Mutant notes on a minibinder for ribosomal protein L30e

The target was 50S ribosomal protein L30e from Candidatus Aenigmatarchaeota archaeon.

Target sequence: MYIKVIFMKAANIIKDALKNKKLIIGTRTVTRGIKNGLVDTVIFASNCPEYIKSDLNYYAKITGMKLMEFEGNSAKLGETCGKPFNILVVGIKR

Starting binder sequence: SNALAEAALIAAVLRQVLREVFAEILKLARKKGASKKEIDEIIRTRKRIEKNWSRKGENGEPFDLENDPNVDEVERIYKKYQ

Co-folded model of the target and the binder:
């Protein structure tokens, strides 16, 4: 029961974000959102450069936002988001 | 949005939550004196579930977590060591 709730809650964050257009795209836009306290979760591509990941880890420590890796490179993440360009970082608004 | 985007992003989130849950399970198992064989089995189970969910995400398959036997297995293992 408790474990099931944890996994269902995590999946519902994605479902809600897509339904309510809470997904933000791109390193610069996501970083701005983080600094404005608007971001709950960040997902980064497998080929995300180390300097970006270092910044994201720092923000996760100080804000408590969730940070996770997407299984796929930036080309795949772009395709996943329905965009014709590579995406290194996506964020989910609070 | 399309089913591919939903499945792929859900898979990413589920894998991260799975790693966090299994980190707690491993901590509890070691505290209870779990053998190396038991620890290896826990790690093998986490990796198998990750693979199962990654495949679903890649294929755009929907997640039915209410009825997912992988979730039931995680709960069983968690209860064993809590």
């Amino acid at each position: 029961m408790y474990i099931k709730v944890i996994f269902m809650k995590a999946a519902n964050i994605i479902k809600d974000a897509l339904k309510n257009k809470k997904l933000i795209i791109g390193t610069r836009t996501v970083t701005r959102g983080i600094k404005n306290g608007l971001v709950d979760t960040v997902i980064f591509a497998s080929n995300c450069p180390e300097y970006i990941k270092s910044d994201l880890n720092y923000y996760a420590k100080i804000t408590g936002m969730k940070l996770m890796e997407f299984e796929g490179n930036s080309a795949k993440l772009g395709e996943t988001c329905g965009k014709p360009f590579n995406i290194l970082v996506v964020g989910i608004k609070r | 949005s399309n089913a591919l985007a939903e499945a792929a992003l859900i898979a990413a989130v589920l894998r991260q939550v799975l790693r966090e849950v299994f980190a707690e399970i491993l901590k509890l198992a070691r505290k209870k004196g779990a053998s190396k064989k038991e620890i290896d089995e826990i790690i093998r189970t986490r990796k198998r579930i990750e693979k199962n969910w990654s495949r679903k995400g890649e294929n755009g398959e929907p997640f039915d977590l209410e009825n997912d036997p992988n979730v039931d297995e995680v709960e069983r293992i968690y209860k064993k060591y809590q």

The structures and binding outcomes described here all came from a computer model that predicts structure; none was measured in a laboratory.

Mutant 1 carried the replacement arginine 15 to isoleucine, in the binder's first helix, and it was predicted to be damaging. In the starting design, Arg15 lay against the target's Glu71, a loop residue, and formed a salt bridge with it. Ile15 kept only a grazing contact there. The likely reason is charge: isoleucine is greasy and neutral, so it cannot pair with an acidic residue. The starting design remained the running best.

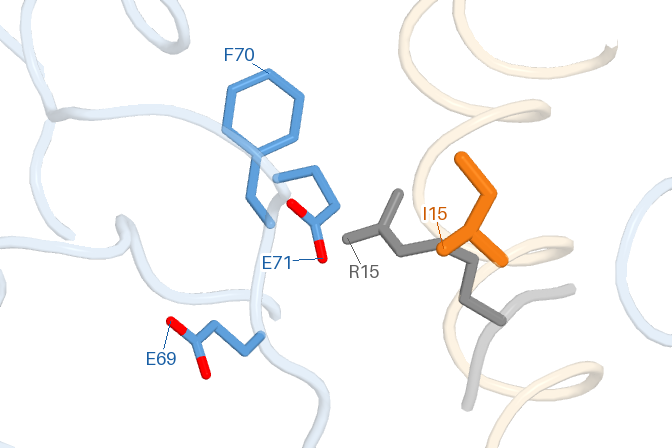
Close-up of arginine 15 to isoleucine near target residues Glu69, Phe70 and Glu71, with the old side chain in gray, the new one in orange and the target's residues in blue. Each close-up shows one of several predicted models, with close polar atoms joined by dashes; the text follows the consensus of the predictions, so the two can differ.

In mutant 2 the replacement was phenylalanine 63 to aspartate, in a binder loop. This too was predicted to be damaging, although the contacts alone would not suggest it. Phe63 had made only slight contact with the target's helical Lys15, whereas Asp63 formed a salt bridge with that lysine. Elsewhere, the binder's Tyr78 gained a contact with the target's Tyr2. Nothing in the modelled interface accounts for the loss, and the starting design was kept.

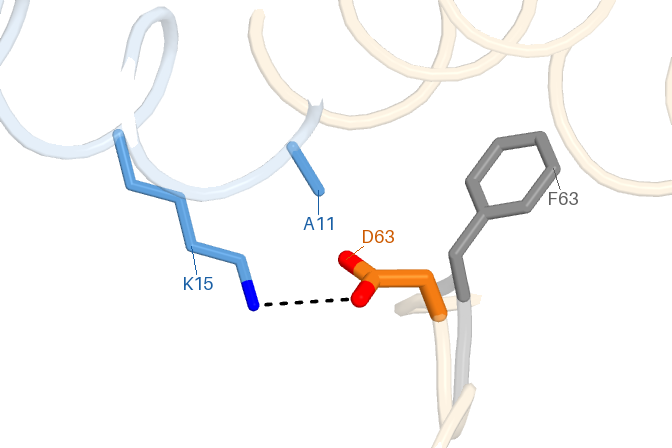
Close-up of phenylalanine 63 to aspartate near target residues Ala11 and Lys15.

Mutant 3 changed serine 54 to threonine, in the second helix, and was predicted to be tolerated, with no real change in either direction. Ser54 had hydrogen-bonded to the target's Glu71. Thr54 lost that bond but rested against the same residue. Threonine is serine with one extra methyl group, so the added contact may have offset the missing bond. With no gain to carry forward, the running best stayed as it was.

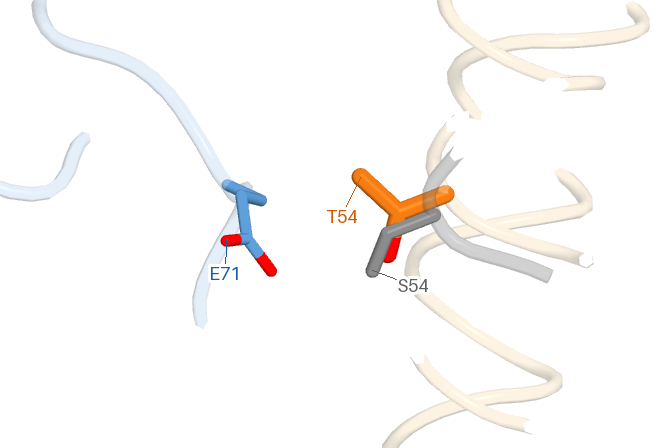
Close-up of serine 54 to threonine near target residue Glu71.

The replacement in mutant 4 was alanine 5 to lysine, near the start of the first helix; it was predicted to be tolerated, about level with the running best. Ala5 had touched only Thr80, in a target helix. The longer Lys5 reached Leu18 and Cys81 as well. Lysine's carbon chain can lie along nonpolar neighbors, but its charge gains little from them, which may be why the wider contact brought no predicted benefit. Alanine stayed at position 5.

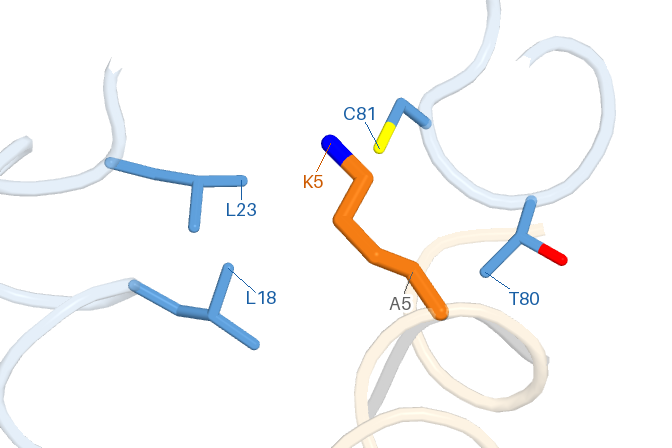
Close-up of alanine 5 to lysine near target residues Leu18, Leu23, Thr80 and Cys81.

Mutant 5 returned to position 15, this time with arginine 15 to tryptophan, and was predicted to be damaging. Trp15 still lay against the target's Glu71, but the salt bridge made by Arg15 was gone. A large aromatic ring can fill space beside an acid without balancing its charge, and that probably explains the result. Arg15 was retained.

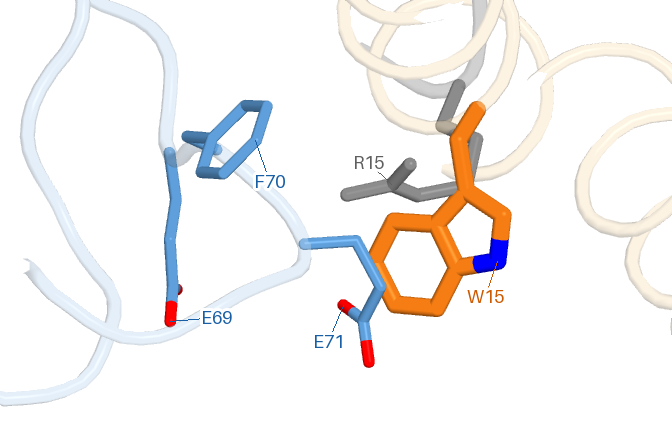
Close-up of arginine 15 to tryptophan near target residues Glu69, Phe70 and Glu71.

Mutant 6 shortened a loop side chain, leucine 65 to valine. The replacement was predicted to be tolerated, leaving the design about where it was. Leu65 had rested against Phe7 and Met8 in a target helix, and Val65 touched the same two residues. The binder's Val21 also gained contact with Phe7. Both side chains are nonpolar, so the character of this contact was probably preserved despite the smaller size. The starting design was still the running best.

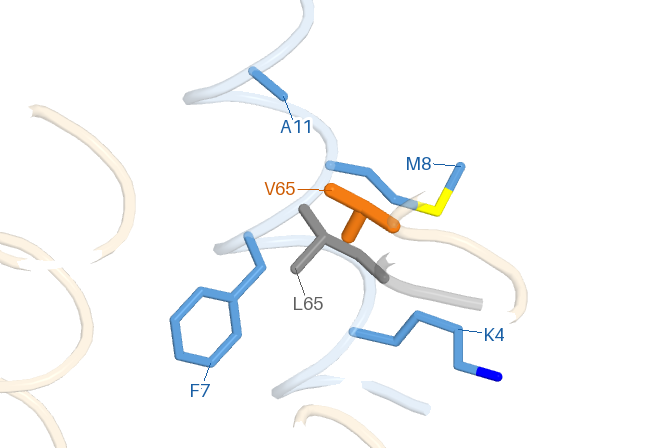
Close-up of leucine 65 to valine near target residues Lys4, Phe7, Met8 and Ala11.

Mutant 7 replaced valine 17 with threonine, in the middle of the first helix, and was predicted to be advantageous. Val17 had lain against the target's Phe7; Thr17 kept that contact and added one with Ala10, in the same target helix. The two side chains are similar in size, and one extra contact with a small alanine is thin evidence, so the cause remains uncertain. The starting design with Thr17 became the running best.

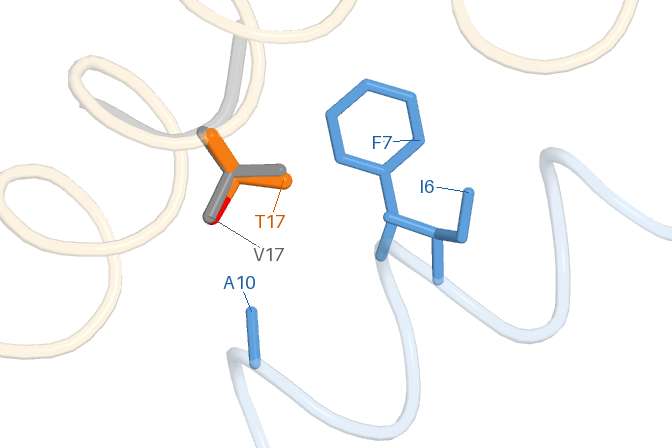
Close-up of valine 17 to threonine near target residues Ile6, Phe7 and Ala10.

In mutant 8, arginine 15 to isoleucine was tried on the new background. The replacement was predicted to be damaging here as well. In the running best, Arg15 held Glu71 by a salt bridge and its side chain also hydrogen-bonded to the backbone of Glu69, in a target strand. Ile15 had no lasting contact with the target. The binder's Arg19 picked up a salt bridge with Glu71, but Ser54 lost its hydrogen bond to that residue. The neighboring arginine apparently could not make up for the missing polar contacts, and Arg15 stayed.

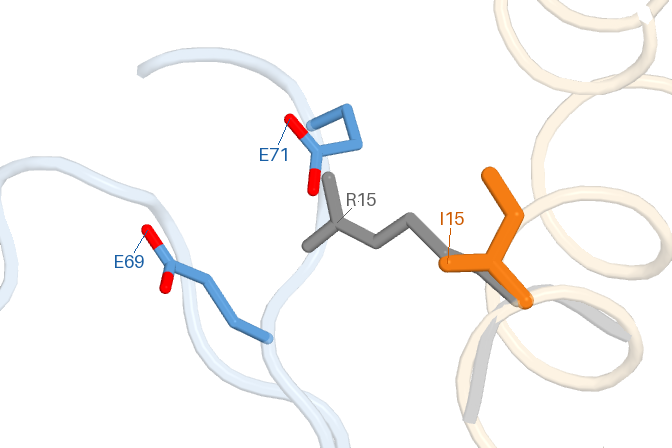
Close-up of arginine 15 to isoleucine, on the background with Thr17, near target residues Glu69 and Glu71.

Mutant 9 introduced an aromatic side chain, glutamate 6 to tyrosine, in the first helix. It was predicted to be damaging even though contacts were gained. Glu6 had rested against the target's Leu18, and Tyr6 touched both Leu18 and Cys81. The binder's Leu9 shifted from Leu23 toward Ile43, Phe70 and Thr80, while Ala5 lost its contact with Thr80. Glutamate's negative charge, near the target's Lys15, may matter more than these added contacts. Glu6 was kept.

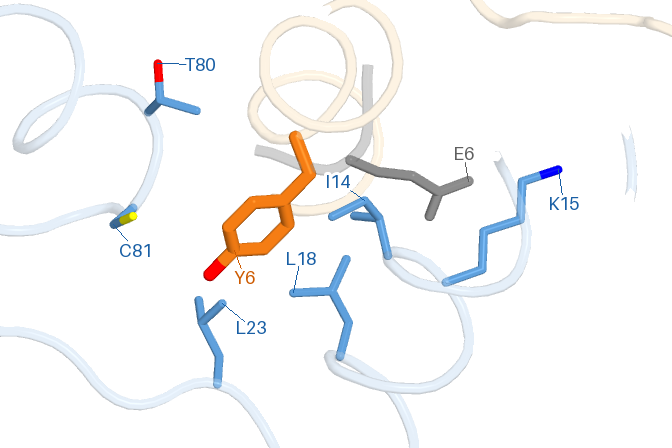
Close-up of glutamate 6 to tyrosine near target residues Ile14, Lys15, Leu18, Leu23, Thr80 and Cys81.

Mutant 10 reversed the charge at the same position, glutamate 6 to lysine, and was predicted to be severely damaging. Lys6 still lay against Leu18 and touched the target's Lys15 too. Two positive side chains in contact should repel each other, which is a plausible reason for so large a predicted loss. The running best did not change.

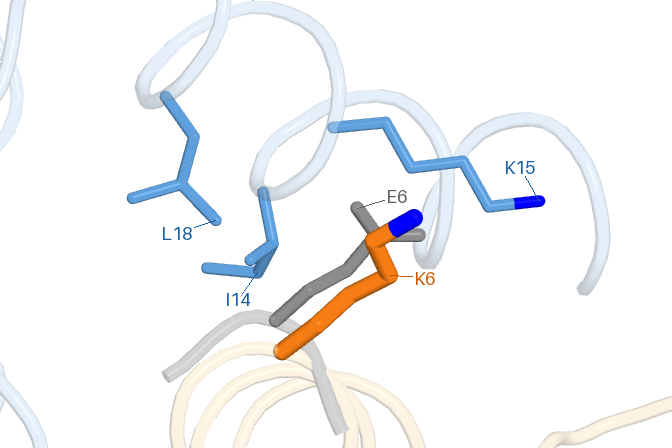
Close-up of glutamate 6 to lysine near target residues Ile14, Lys15 and Leu18.

Mutant 11 made a subtler replacement, glutamate 6 to glutamine, which is nearly the same size but uncharged. It was predicted to be damaging. Gln6 kept the contact with Leu18, so lost packing does not explain the result. The missing negative charge is the more likely cause, although no salt bridge from Glu6 to the target had been modelled. The glutamate remained.

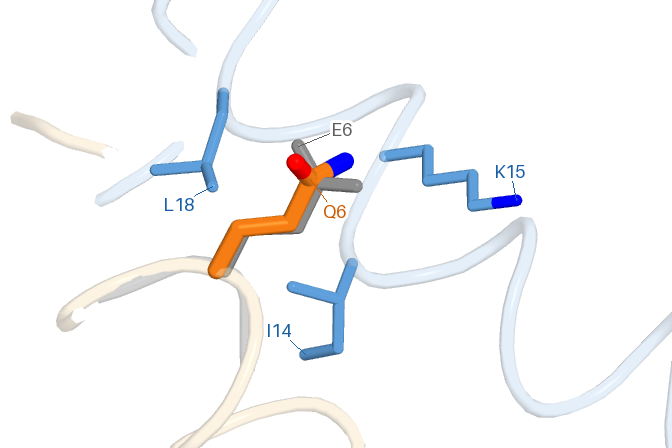
Close-up of glutamate 6 to glutamine near target residues Ile14, Lys15 and Leu18.

Mutant 12 tested arginine 15 to asparagine, and the replacement was predicted to be damaging. Asn15 made only marginal contact with Glu71, losing both the salt bridge and the hydrogen bond to the backbone of Glu69. The binder's Leu9 also lost its contact with Leu23. Asparagine is polar but short and neutral, so polarity alone was probably not enough at this position. Arg15 was carried on.

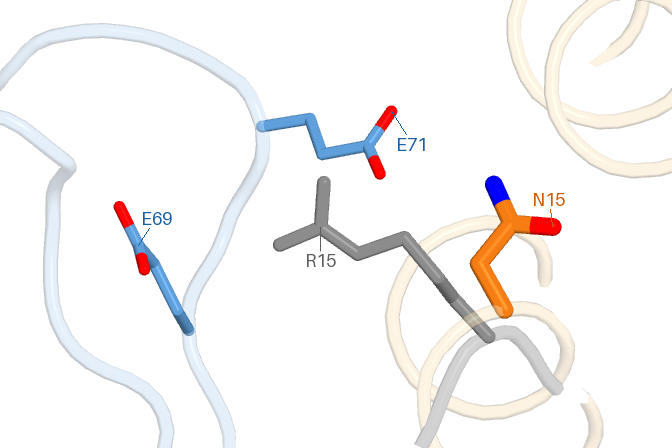
Close-up of arginine 15 to asparagine near target residues Glu69 and Glu71.

In mutant 13, glutamate 6 to alanine cut the side chain back to a single methyl group. This was predicted to be damaging. Ala6 hardly reached the target's Ile14 and Leu18, and Leu9 lost contact with Leu23. Both the charge and most of the side chain's reach had gone, and this mutant cannot separate the two effects. The running best still carried Glu6.

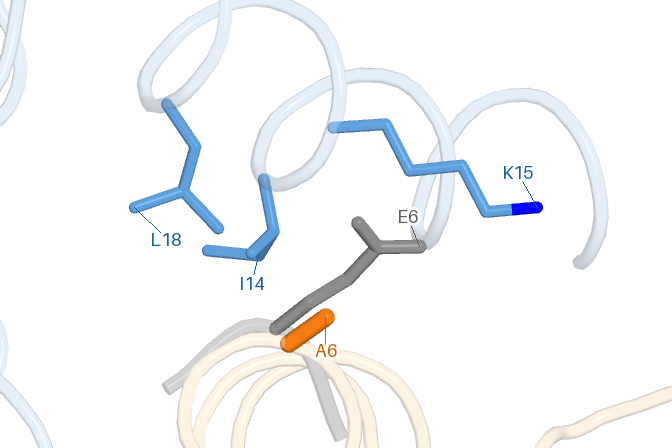
Close-up of glutamate 6 to alanine near target residues Ile14, Lys15 and Leu18.

Mutant 14 put a small polar residue at that site, glutamate 6 to serine, and it was likewise predicted to be damaging. Ser6 made only faint contact with Ile14 and Leu18. Leu9 exchanged its contact with Leu23 for one with Thr80. Serine is short and uncharged, so it probably failed for the same reasons as alanine. Glu6 was kept.

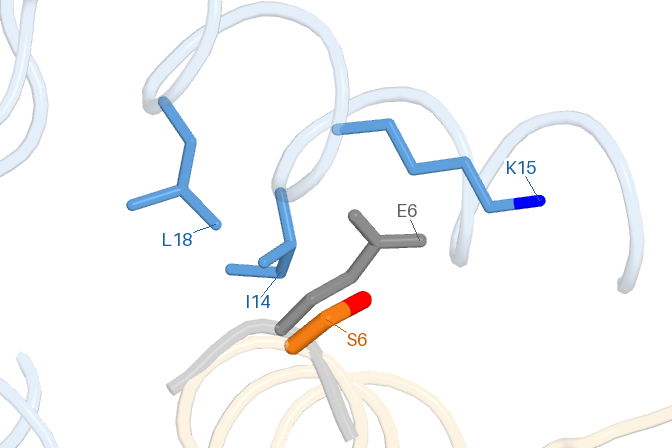
Close-up of glutamate 6 to serine near target residues Ile14, Lys15 and Leu18.

Mutant 15 changed leucine 14 to asparagine, in the first helix, and was predicted to be severely damaging. Leu14 had lain against the target's Phe7, while Asn14 scarcely met it. The binder's Val74 lost its own contact with Phe7, and Glu6 gained one with Lys15. A polar amide is a poor partner for an aromatic ring that had been covered by a greasy side chain, which probably accounts for much of the loss. Leu14 stayed.

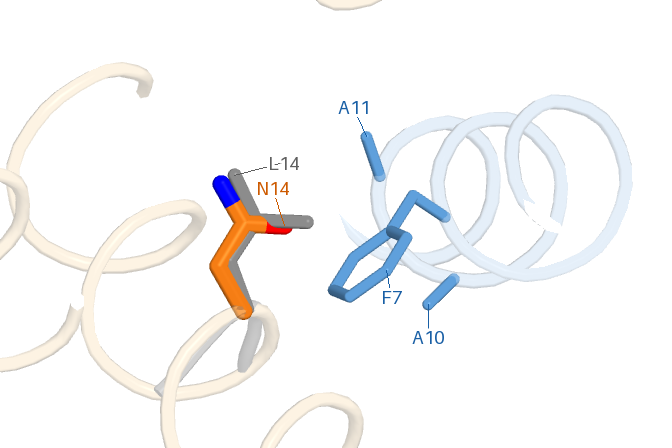
Close-up of leucine 14 to asparagine near target residues Phe7, Ala10 and Ala11.

Mutant 16 moved to the third helix with glutamate 75 to leucine, a replacement predicted to be damaging. The side chain of Glu75 had hydrogen-bonded to the backbone of Met1, at the target's beginning, and rested against Ile3. Leu75 lay against both Met1 and Ile3 but could not form the hydrogen bond. The extra nonpolar contact apparently did not repay that loss, and Glu75 was retained.

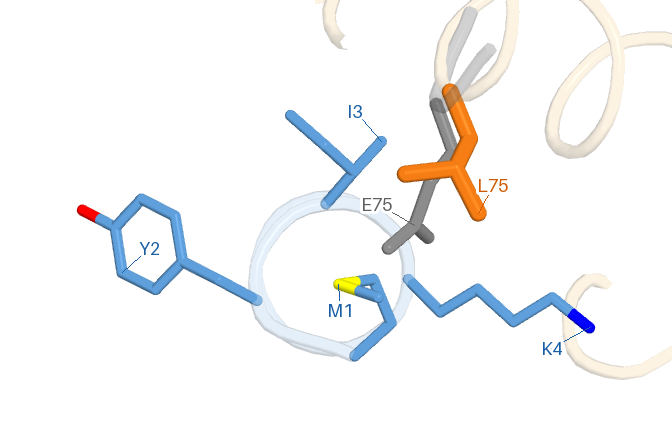
Close-up of glutamate 75 to leucine near target residues Met1, Tyr2, Ile3 and Lys4.

Mutant 17 lengthened a neighboring side chain, valine 74 to leucine, and was predicted to be advantageous. Val74 had touched the target's Ile3 and Phe7, and Leu74 touched the same pair. Around it, Val21 gained contact with Phe7 and Glu75 gained a hydrogen bond to the backbone of Tyr2, while Arg15 lost its packing against Glu71 and Val71 its contact with Phe7. A larger nonpolar side chain suits these greasy neighbors, though the mixed changes elsewhere leave the cause open. The running best now carried Thr17 and Leu74.

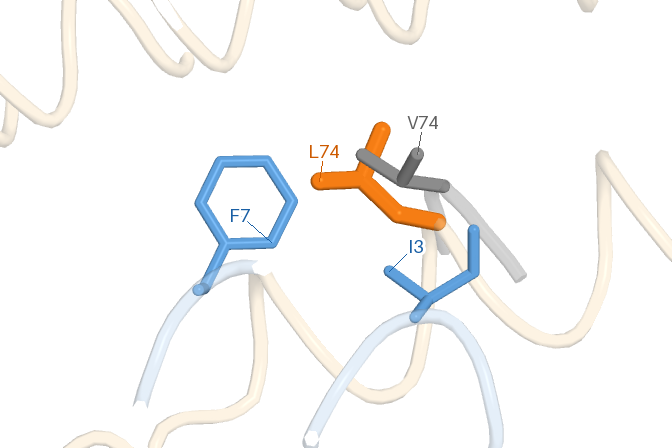
Close-up of valine 74 to leucine near target residues Ile3 and Phe7.

Mutant 18 placed a nonpolar side chain near the start of the first helix, alanine 5 to leucine. It was predicted to be advantageous. Ala5 had touched only Thr80, whereas Leu5 covered Leu18, Thr80 and Cys81. Arg15 regained its packing against Glu71, and Thr17 lost its contact with Ala10. The likely gain was the larger nonpolar surface set against Leu18 and Cys81. The running best now held Leu5, Thr17 and Leu74.

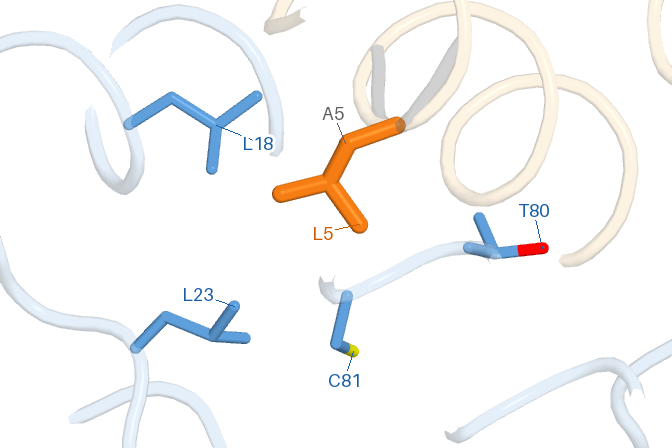
Close-up of alanine 5 to leucine near target residues Leu18, Leu23, Thr80 and Cys81.

Mutant 19 exchanged that new side chain, leucine 5 to tyrosine, and was predicted to be severely damaging. Tyr5 still touched Thr80 and Cys81 but lost Leu18. Thr17 regained contact with Ala10, while the salt bridge between the binder's Asp72 and the target's Lys4 disappeared. A bulky ring with a polar hydroxyl may fit this nonpolar patch less well than leucine, but the local contacts explain only part of so large a drop. Leu5 was kept.

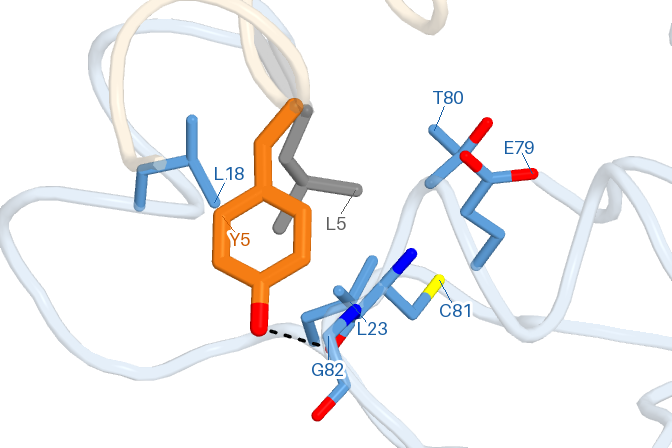
Close-up of leucine 5 to tyrosine near target residues Leu18, Leu23, Glu79, Thr80, Cys81 and Gly82.

The best design overall was therefore the one from mutant 18, which differs from the start by alanine 5 to leucine, valine 17 to threonine and valine 74 to leucine. It was predicted to bind far better than the starting design, with a confidently modelled interface.

Final binder sequence: SNALLEAALIAAVLRQTLREVFAEILKLARKKGASKKEIDEIIRTRKRIEKNWSRKGENGEPFDLENDPNVDELERIYKKYQ

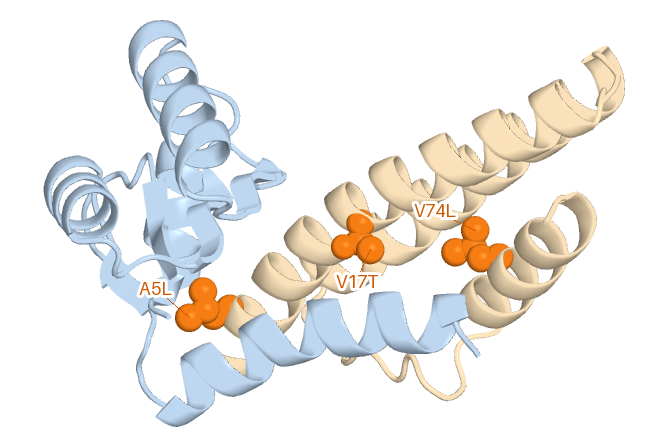
The whole final complex, with the target in pale blue, the binder in pale orange and the side chains that differ from the start, at positions 5, 17 and 74, as orange spheres.

For this target, the predictions favor a first helix that is nonpolar where it meets the target's helices and charged at two particular points. Position 14 needs a greasy side chain such as leucine against Phe7; asparagine there was severely damaging in the model. Position 5 favors leucine beside Leu18, Thr80 and Cys81. Lysine was merely tolerated there, on the earlier background, and tyrosine was much worse than leucine.

The charged points appear less forgiving. Position 15 favors arginine, facing Glu71; isoleucine, tryptophan and asparagine were all predicted to be damaging, so neither bulk nor polarity replaced its positive charge. Position 6 favors glutamate, near Lys15 and Leu18. All five alternatives were predicted to be worse, and lysine, which reverses the charge, was the worst of them.

In the third helix, leucine at position 74 suits Ile3 and Phe7, while position 75 favors glutamate, whose side chain can hydrogen-bond to the backbone at the target's beginning. Threonine at position 17 was favored over valine for reasons the contacts leave unclear, and phenylalanine at position 63 was favored over aspartate despite the latter's new salt bridge. Positions 54 and 65 looked more flexible, since threonine and valine were tolerated there. What the predictions advise against is giving up the charges at positions 6 and 15, putting a polar side chain against Phe7 at position 14, and assuming that more contacts always mean a better binder.